# Fitting a nanobody to the strands of a PEGA domain-containing protein

The surface this nanobody covers is a patch of beta strands and a neighbouring loop, where threonines and prolines lie among positively charged side chains. It belongs to our target, a PEGA domain-containing protein from Bacteroidota.

Target sequence: MKQNFTTRVRYDGKTLPATIIPQHRKDGMYYEVNIPGYERFYMRWSAMDRFEVMPQAGLSLPDSLVLAVSDSIEEKTNK

Starting nanobody: QWQLVESGGGLVQAGGSLRLSCTASGFTVSRNDMGWYRQTAGNEREWVAFIGADSPPDYADSVKGRFTISRDNAKNTVYLQMNSLKPEDTAVYYCAAWVYDDDDTGDPEGLYWGQGTPVTVSS

The predicted pose of the binder on its target:
């Protein structure tokens, strides 16, 4: 897999690019997500076979944006 | 080969103005998502402005009302007009492009960066 990749996220009636950066950490794989206009956030594949947003102070994301990003990463990573 | 070339950076007094240019080769700026980022030493690149193929321009809160992103499709160029500059705007400014295939079918083919153009705002 490439060090990073881009994917499309459909949210709020528009299409936004996302840059996804896989990061190997002590407790597993994390995915850094960068979308223009949004604060950087992190996702991980969980034991429940789904991506979850990692807790981060002051971070508030719309549920529909999170779902769109999750779907895009699942597609790119064949989950 | 796809390239982005920034220009227009330099030294300017606080309260002054600069216009940065980003000229693209190998793809058209009108069909792709374009943005500006900036970076100070020891820090990560910070998003400044975005203009999407189907989205209106958007800006970081720290530059709203002072900076304007625009396109000139005839010149295949994206601009960042920077007014009312402050010392905290000092950074290397990078043009960014998320480049799509010609067929509009999905994810951008790649994320591309220019070499950066330095901007120094003195007090």
């Amino acid at each position: 897999m490439k060090q990073n990749f881009t994917t499309r996220v459909r949210y709020d009636g528009k299409t936004l690019p996302a840059t996804i950066i896989p990061q190997h950490r002590k407790d597993g794989m994390y995915y850094e997500v960068n979308i223009p206009g949004y604060e950087r956030f992190y996702m991980r594949w969980s034991a429940m076979d789904r991506f979850e947003v990692m807790p981060q102070a002051g971070l508030s994301l719309p549920d529909s944006l999170v779902l769109a990003v999750s779907d895009s990463i699942e597609e790119k990573t064949n989950k | 080969q796809w390239q982005l070339v920034e220009s227009g950076g330099g030294l300017v007094q606080a309260g002054g103005s600069l216009r940065l240019s980003c000229t693209a080769s190998g793809f058209t700026v009108s069909r792709n998502d374009m943005g500006w980022y900036r970076q100070t030493a020891g820090n990560e690149r910070e998003w400044v402005a975005f203009i999407g193929a189907d989205s209106p321009p958007d800006y970081a809160d720290s530059v709203k009302g002072r900076f304007t992103i625009s396109r000139d499709n005839a010149k295949n160029t994206v601009y960042l007009q920077m007014n009312s500059l402050k010392p905290e705007d000092t950074a290397v400014y990078y043009c960014a492009a998320w480049v799509y295939d010609d067929d509009d079918t999905g994810d951008p083919e790649g994320l591309y960066w220019g070499q950066g153009t330095p901007v120094t705002v003195s007090s």

All structures and outcomes here come from a structure prediction model rather than measurement, so real binding may differ. Residues are numbered sequentially along each chain, not by an antibody scheme.

In the starting design, binder D33, F50 and W98, from CDR1, CDR2 and CDR3 respectively, gather around target P17. Binder Y100 lies against target R8, and binder L111 against target T19. From the framework, W47 rests on target G37 and E44 forms a salt bridge with target R40. Each round alters the running best, initially this design.

## Round 1: Positions 54 and 100

Changing D to S at position 54 in CDR2 and Y to E at position 100 in CDR3 gives a design inferior by the score. Binder D54 only grazes target T15, while Y100 leans on target R8. The variant cannot be placed confidently, so its contacts are unknown and neither change can be singled out.

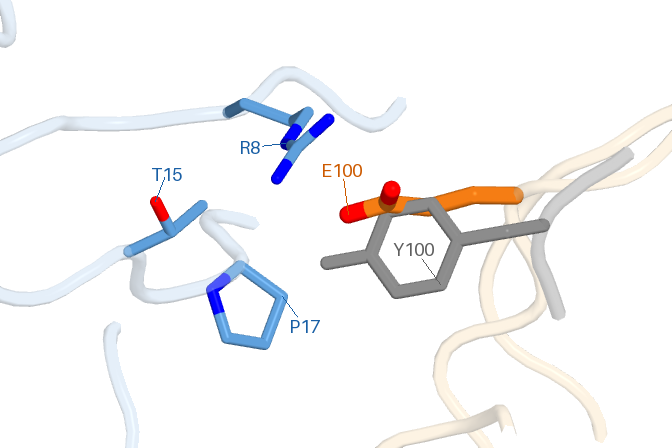
Y to E at position 100, overlaid on the earlier pose, with the old side chain gray, the new one orange and target R8, T15 and P17 blue. Throughout, dashed lines are the polar contacts of just the one model drawn; the text goes by what most predictions agree on, which may be fewer bonds.

## Round 2: Positions 50 and 110

F to W at position 50 in CDR2, with G to D at position 110 in CDR3, is also inferior. Binder F50 covers target P17 and P36, and G110 brushes target T6. No reliable pose emerges afterward. Aromatic faces suit proline rings, but tryptophan may be too large, or the loop may need its flexible glycine.

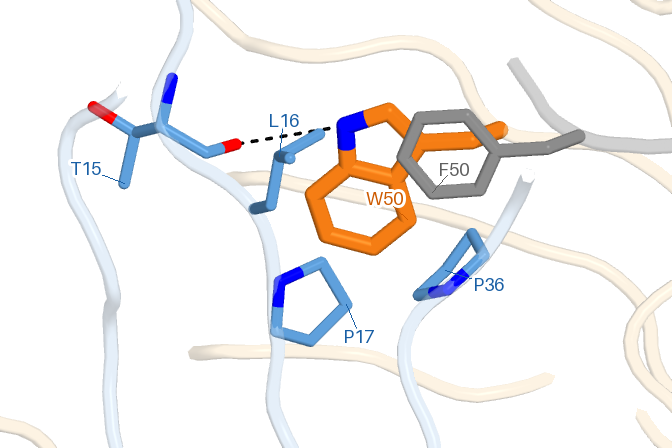
F to W at position 50, beside target T15, L16, P17 and P36.

## Round 3: Position 100

Y to R at position 100 is inferior by the score, leaving the start as the running best. The variant's placement is uncertain, but replacing a ring that lies on target R8 with another positive charge plausibly causes repulsion.

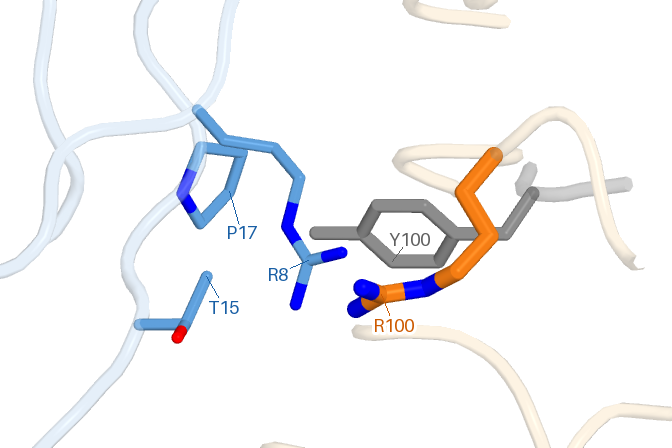
Y to R at position 100, overlaid on the earlier pose near target R8, T15 and P17.

## Round 4: Position 55

With S to E at position 55 in CDR2, the design is superior by the score and becomes the running best. Serine hardly reaches target T15. The longer glutamate lies along target K14 and T15 and hydrogen bonds to the T15 backbone, so added reach probably helps.

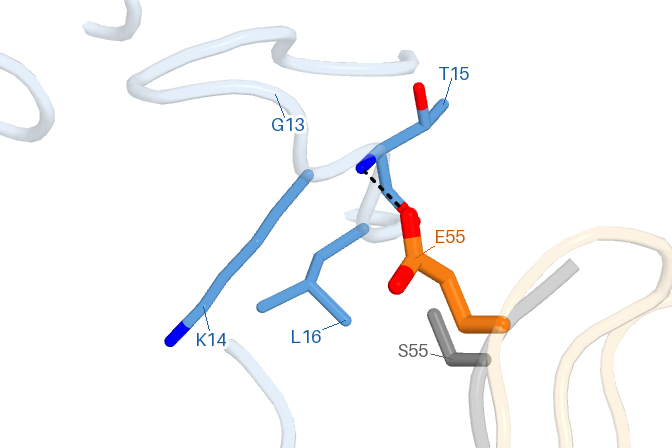
S to E at position 55, with target G13 through L16.

## Round 5: Positions 52 and 58

Two CDR2 changes, G to V at position 52 and D to N at position 58, prove far superior, and both carry forward. Neither old residue holds a steady contact. Now valine fits its small nonpolar side chain against target T15 and P17, and asparagine hydrogen bonds to target K14. Binder E55 also gains a salt bridge to target R10. The credit belongs to the pair.

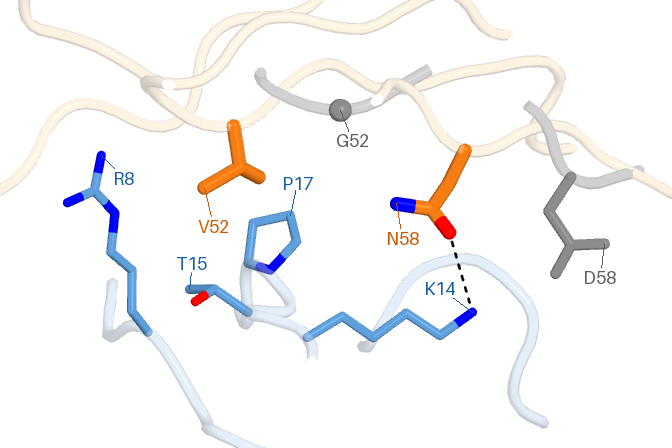
G to V at position 52 and D to N at position 58, with target R8, K14, T15 and P17.

## Round 6: Positions 33 and 109

D to M at position 33 in CDR1, plus E to W at position 109 in CDR3, is far inferior by the score. In the running best, binder D33 forms a salt bridge with target R8. Binder E109 forms another with target K76, rests on target F5 and hydrogen bonds to the backbone of target T6.

Methionine instead touches target T15, L16 and P17, tryptophan only skims the surface, and binder V52 leaves target P17. Losing both charge pairs is the likely cost.

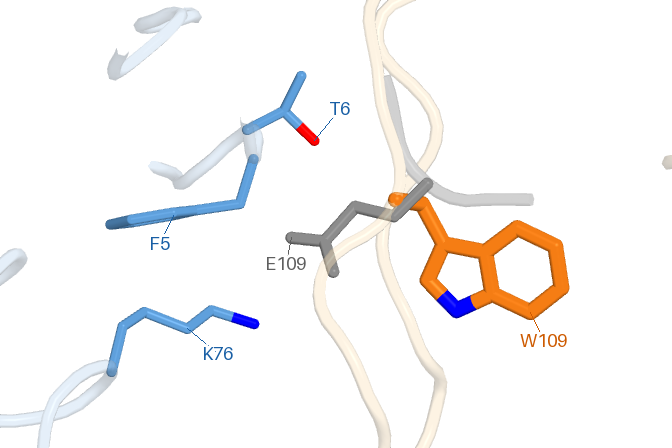
E to W at position 109, near target F5, T6 and K76.

## Round 7: Positions 55 and 100

Combining E to D at position 55 with Y to I at position 100 yields an inferior design. The shorter acid keeps its bonds to target R10 and T15 but no longer lies along K14 and T15. Isoleucine touches only target R8, where tyrosine spans T6, T7 and R8. Either loss of packing could matter, even though binder W98 picks up target T6.

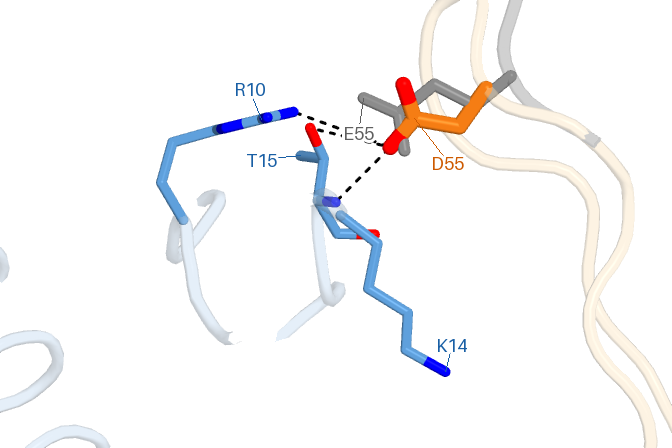
E to D at position 55, with target R10, K14 and T15.

## Round 8: Position 100

By the score, Y to D at position 100 is inferior. Aspartate forms a salt bridge with target K76, while binder V52 and W98 gain contact with target R8 and T6, respectively. These gains apparently cannot replace the tyrosine's broad coverage of the strand.

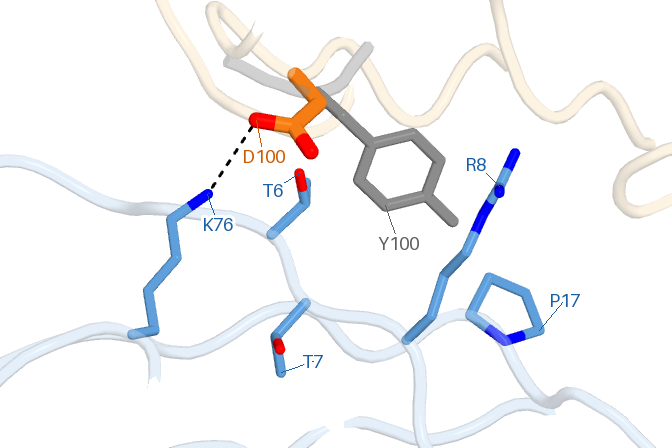
Y to D at position 100, with target T6, T7, R8, P17 and K76.

## Round 9: Position 33

D to L at position 33 comes out inferior to the running best. Leucine rests on target P17 but cannot form the salt bridge to target R8. Binder V52 loses target T15 and P17, although the backbone of binder R31 gains a hydrogen bond to target R8. A larger nonpolar residue here seems to sacrifice a charge pair and disturb its neighbour.

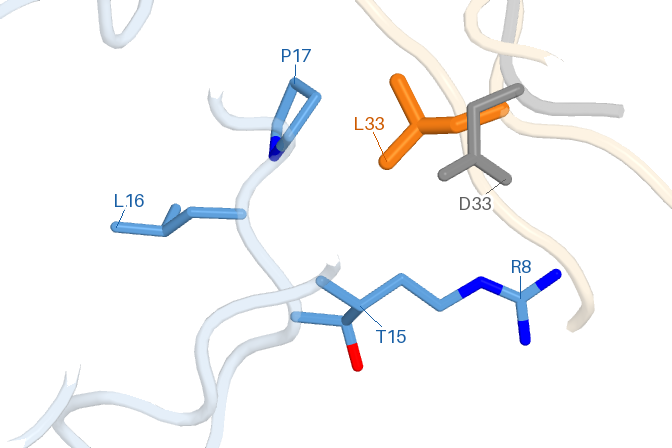
D to L at position 33, among target R8, T15, L16 and P17.

## Round 10: Position 58

Changing N to E at position 58 leaves the score about level, so asparagine stays. Glutamate replaces the hydrogen bond to target K14 with a salt bridge and some packing. The cost of pulling charged groups away from water may offset their attraction.

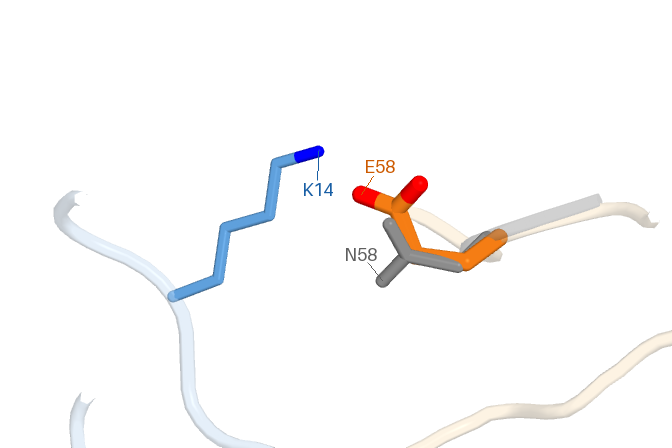
N to E at position 58, beside target K14.

## Round 11: Position 55

E to W at position 55 makes the design far inferior by the score. Tryptophan still touches and hydrogen bonds to target T15, but loses the bond to its backbone, the contact with target K14 and the salt bridge to target R10. Bulk appears to be a poor substitute for a well-placed acid.

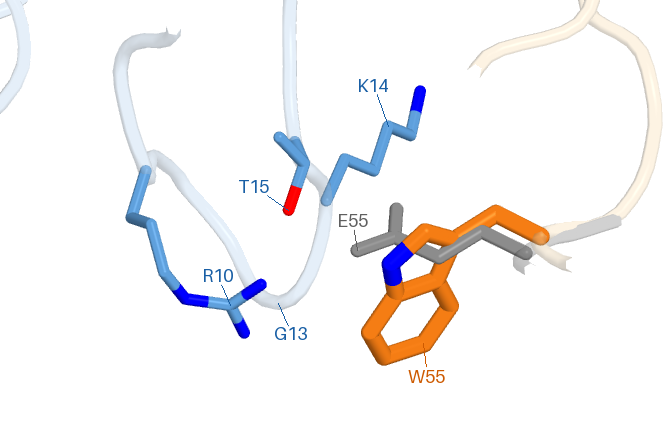
E to W at position 55, with target R10, G13, K14 and T15.

## Round 12: Positions 55 and 100

The pairing of E to G at position 55 and Y to L at position 100 is inferior. Leucine keeps contact with target T6, T7 and R8, whereas glycine holds nothing steadily. Binder V52 and N58 lose target P17 and K14, respectively, though binder D33 and W98 gain some packing. The contacts point toward the missing glutamate without clearing leucine.

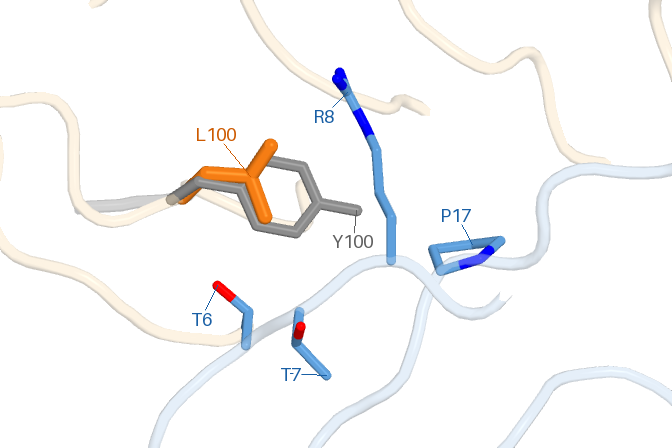
Y to L at position 100, with target T6, T7, R8 and P17.

## Round 13: Positions 98 and 109

In CDR3, W to F at position 98 and E to V at position 109 are together far inferior. Phenylalanine keeps target P17 but loses P36 and, lacking tryptophan's ring NH, the hydrogen bond to target T19. Valine keeps target F5 but drops the polar links to T6 and K76. Binder D101 pairs with target K76 instead, evidently without making up the difference.

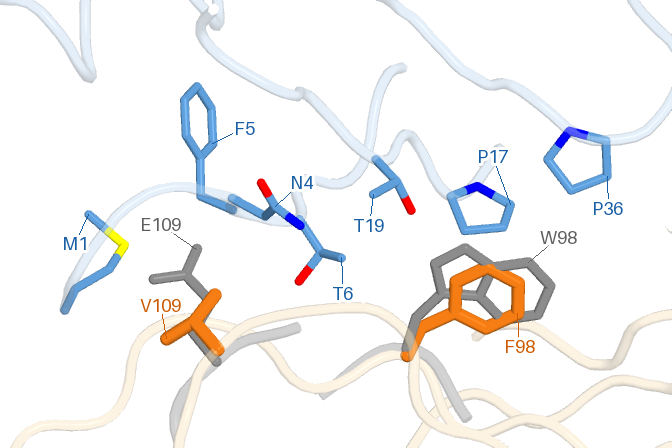
W to F at position 98 and E to V at position 109, with target F5, T6, P17, T19 and P36.

## Round 14: Positions 98 and 109

With W to E at position 98 and E to R at position 109, the result is far inferior by the score. There is no trustworthy pose to inspect. Chemically, the pair removes an aromatic ring from the target's prolines and puts a positive charge near target K76, and either could hurt.

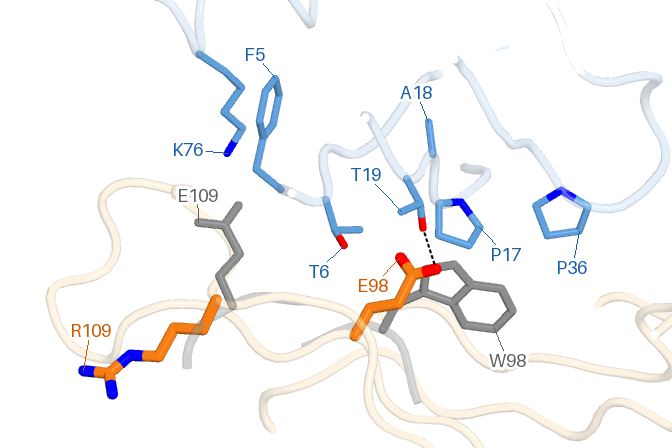
W to E at position 98 and E to R at position 109, with target F5, P17, T19, P36 and K76.

## Round 15: Positions 32 and 109

N to V at position 32 in CDR1, with E to D at position 109, roughly ties the running best and is not kept. Neither residue at position 32 steadily engages the target. Aspartate retains target F5 and the K76 salt bridge. It loses the hydrogen bond to target T6, but the backbone of binder G110 supplies one, so a shorter acid seems tolerable.

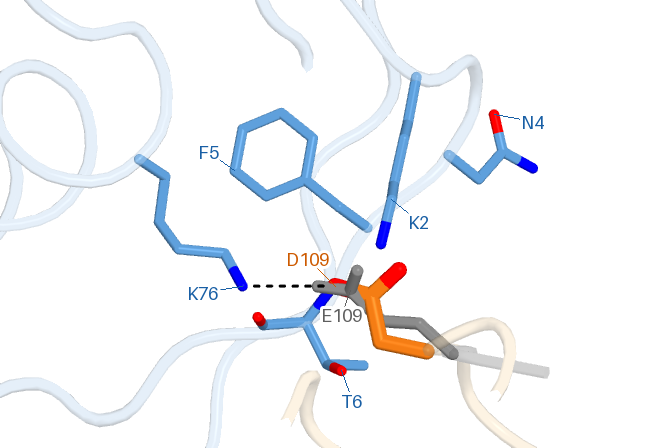
E to D at position 109, near target F5, T6 and K76.

## Round 16: Position 109

On its own, E to L at position 109 is inferior by the score. Leucine merely grazes target N4, giving up target F5, T6 and K76. This isolated change supports the idea that the site prefers an acid.

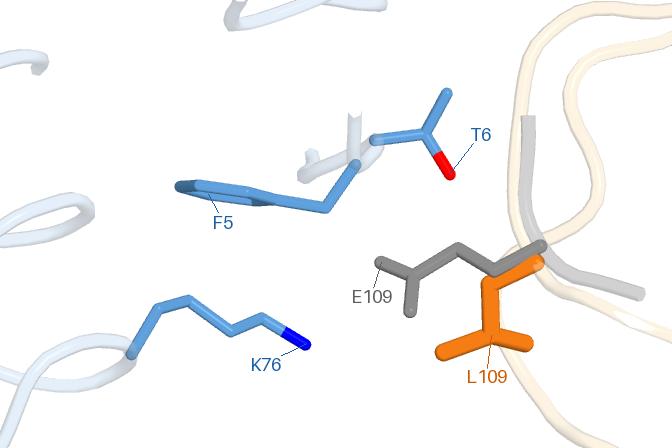
E to L at position 109, near target F5, T6 and K76.

## Round 17: Position 53

A to P at position 53 in CDR2 is superior by the score and joins the running best. Both residues only brush target R8, so direct contact does not explain it. Nearby, the backbone of binder R31 gains a hydrogen bond to target R8, and binder D33 replaces V52 against target P17. Proline restricts the backbone and may settle the loop into a useful shape.

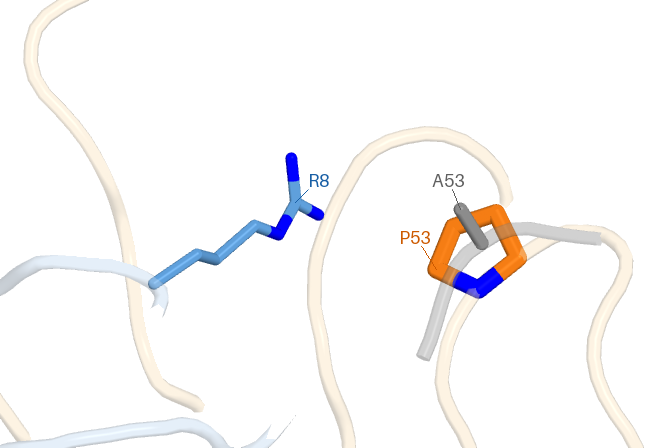
A to P at position 53, beside target R8.

## Round 18: Position 52

V to Y at position 52 produces a far inferior design. Valine sits against target T15, while the tyrosine variant has no dependable placement. The large ring probably does not fit the available space.

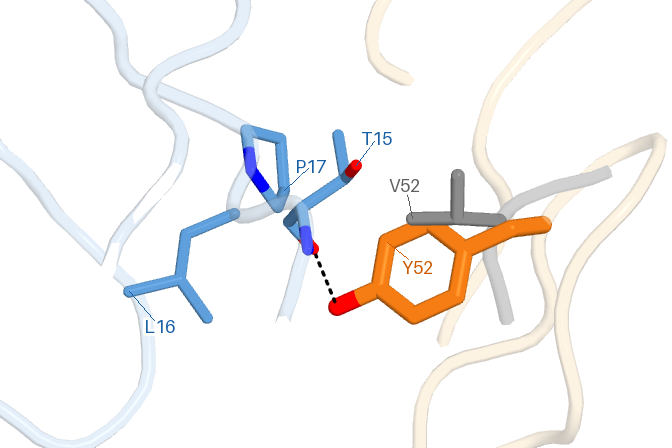
V to Y at position 52, with target T15, L16 and P17.

## Round 19: Position 100

Made alone, Y to E at position 100 is inferior by the score. Packing along target T6, T7 and R8 gives way to faint contact with T6 and K76. Binder R31 and V99 also lose their backbone hydrogen bonds to target R8 and T6, suggesting that tyrosine helps seat the surrounding loops.

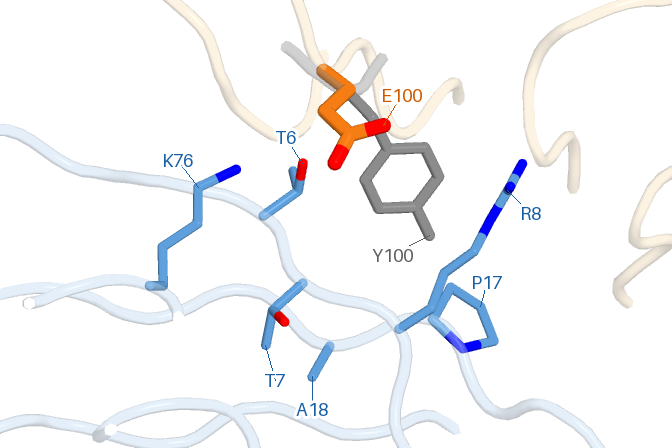
Y to E at position 100, with target T6, T7, R8 and K76.

## What this target wants

The overall best is the round 17 design, with V52, P53, E55 and N58, all in CDR2. It is far superior to the start by the score, and its interface is confidently predicted.

Final nanobody: QWQLVESGGGLVQAGGSLRLSCTASGFTVSRNDMGWYRQTAGNEREWVAFIVPDEPPNYADSVKGRFTISRDNAKNTVYLQMNSLKPEDTAVYYCAAWVYDDDDTGDPEGLYWGQGTPVTVSS

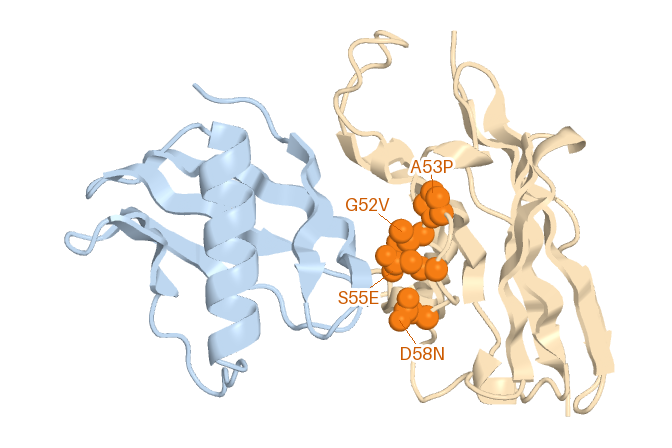
The final complex, with the target pale blue, the binder pale orange and side chains that differ from the start as orange spheres.

The predictions favor aromatic rings over the prolines and strands: binder F50 and W98 on target P17 and P36, and binder Y100 along target T6 to R8. Around them, they favor acids with specific partners, pairing binder D33, E55 and E109 with target R8, R10 and K76, respectively. Framework E44 and W47 also make contact but are never varied.

In CDR2, the favored combination is a compact valine at 52, proline at 53, and asparagine or glutamate at 58 facing target K14. The predictions disfavor bulky rings at binder positions 52 and 55, nonpolar replacements at 33 and 109, and either charge at 100. Even on this positively charged surface, a new salt bridge is not expected to strengthen binding if it costs a well-seated tyrosine.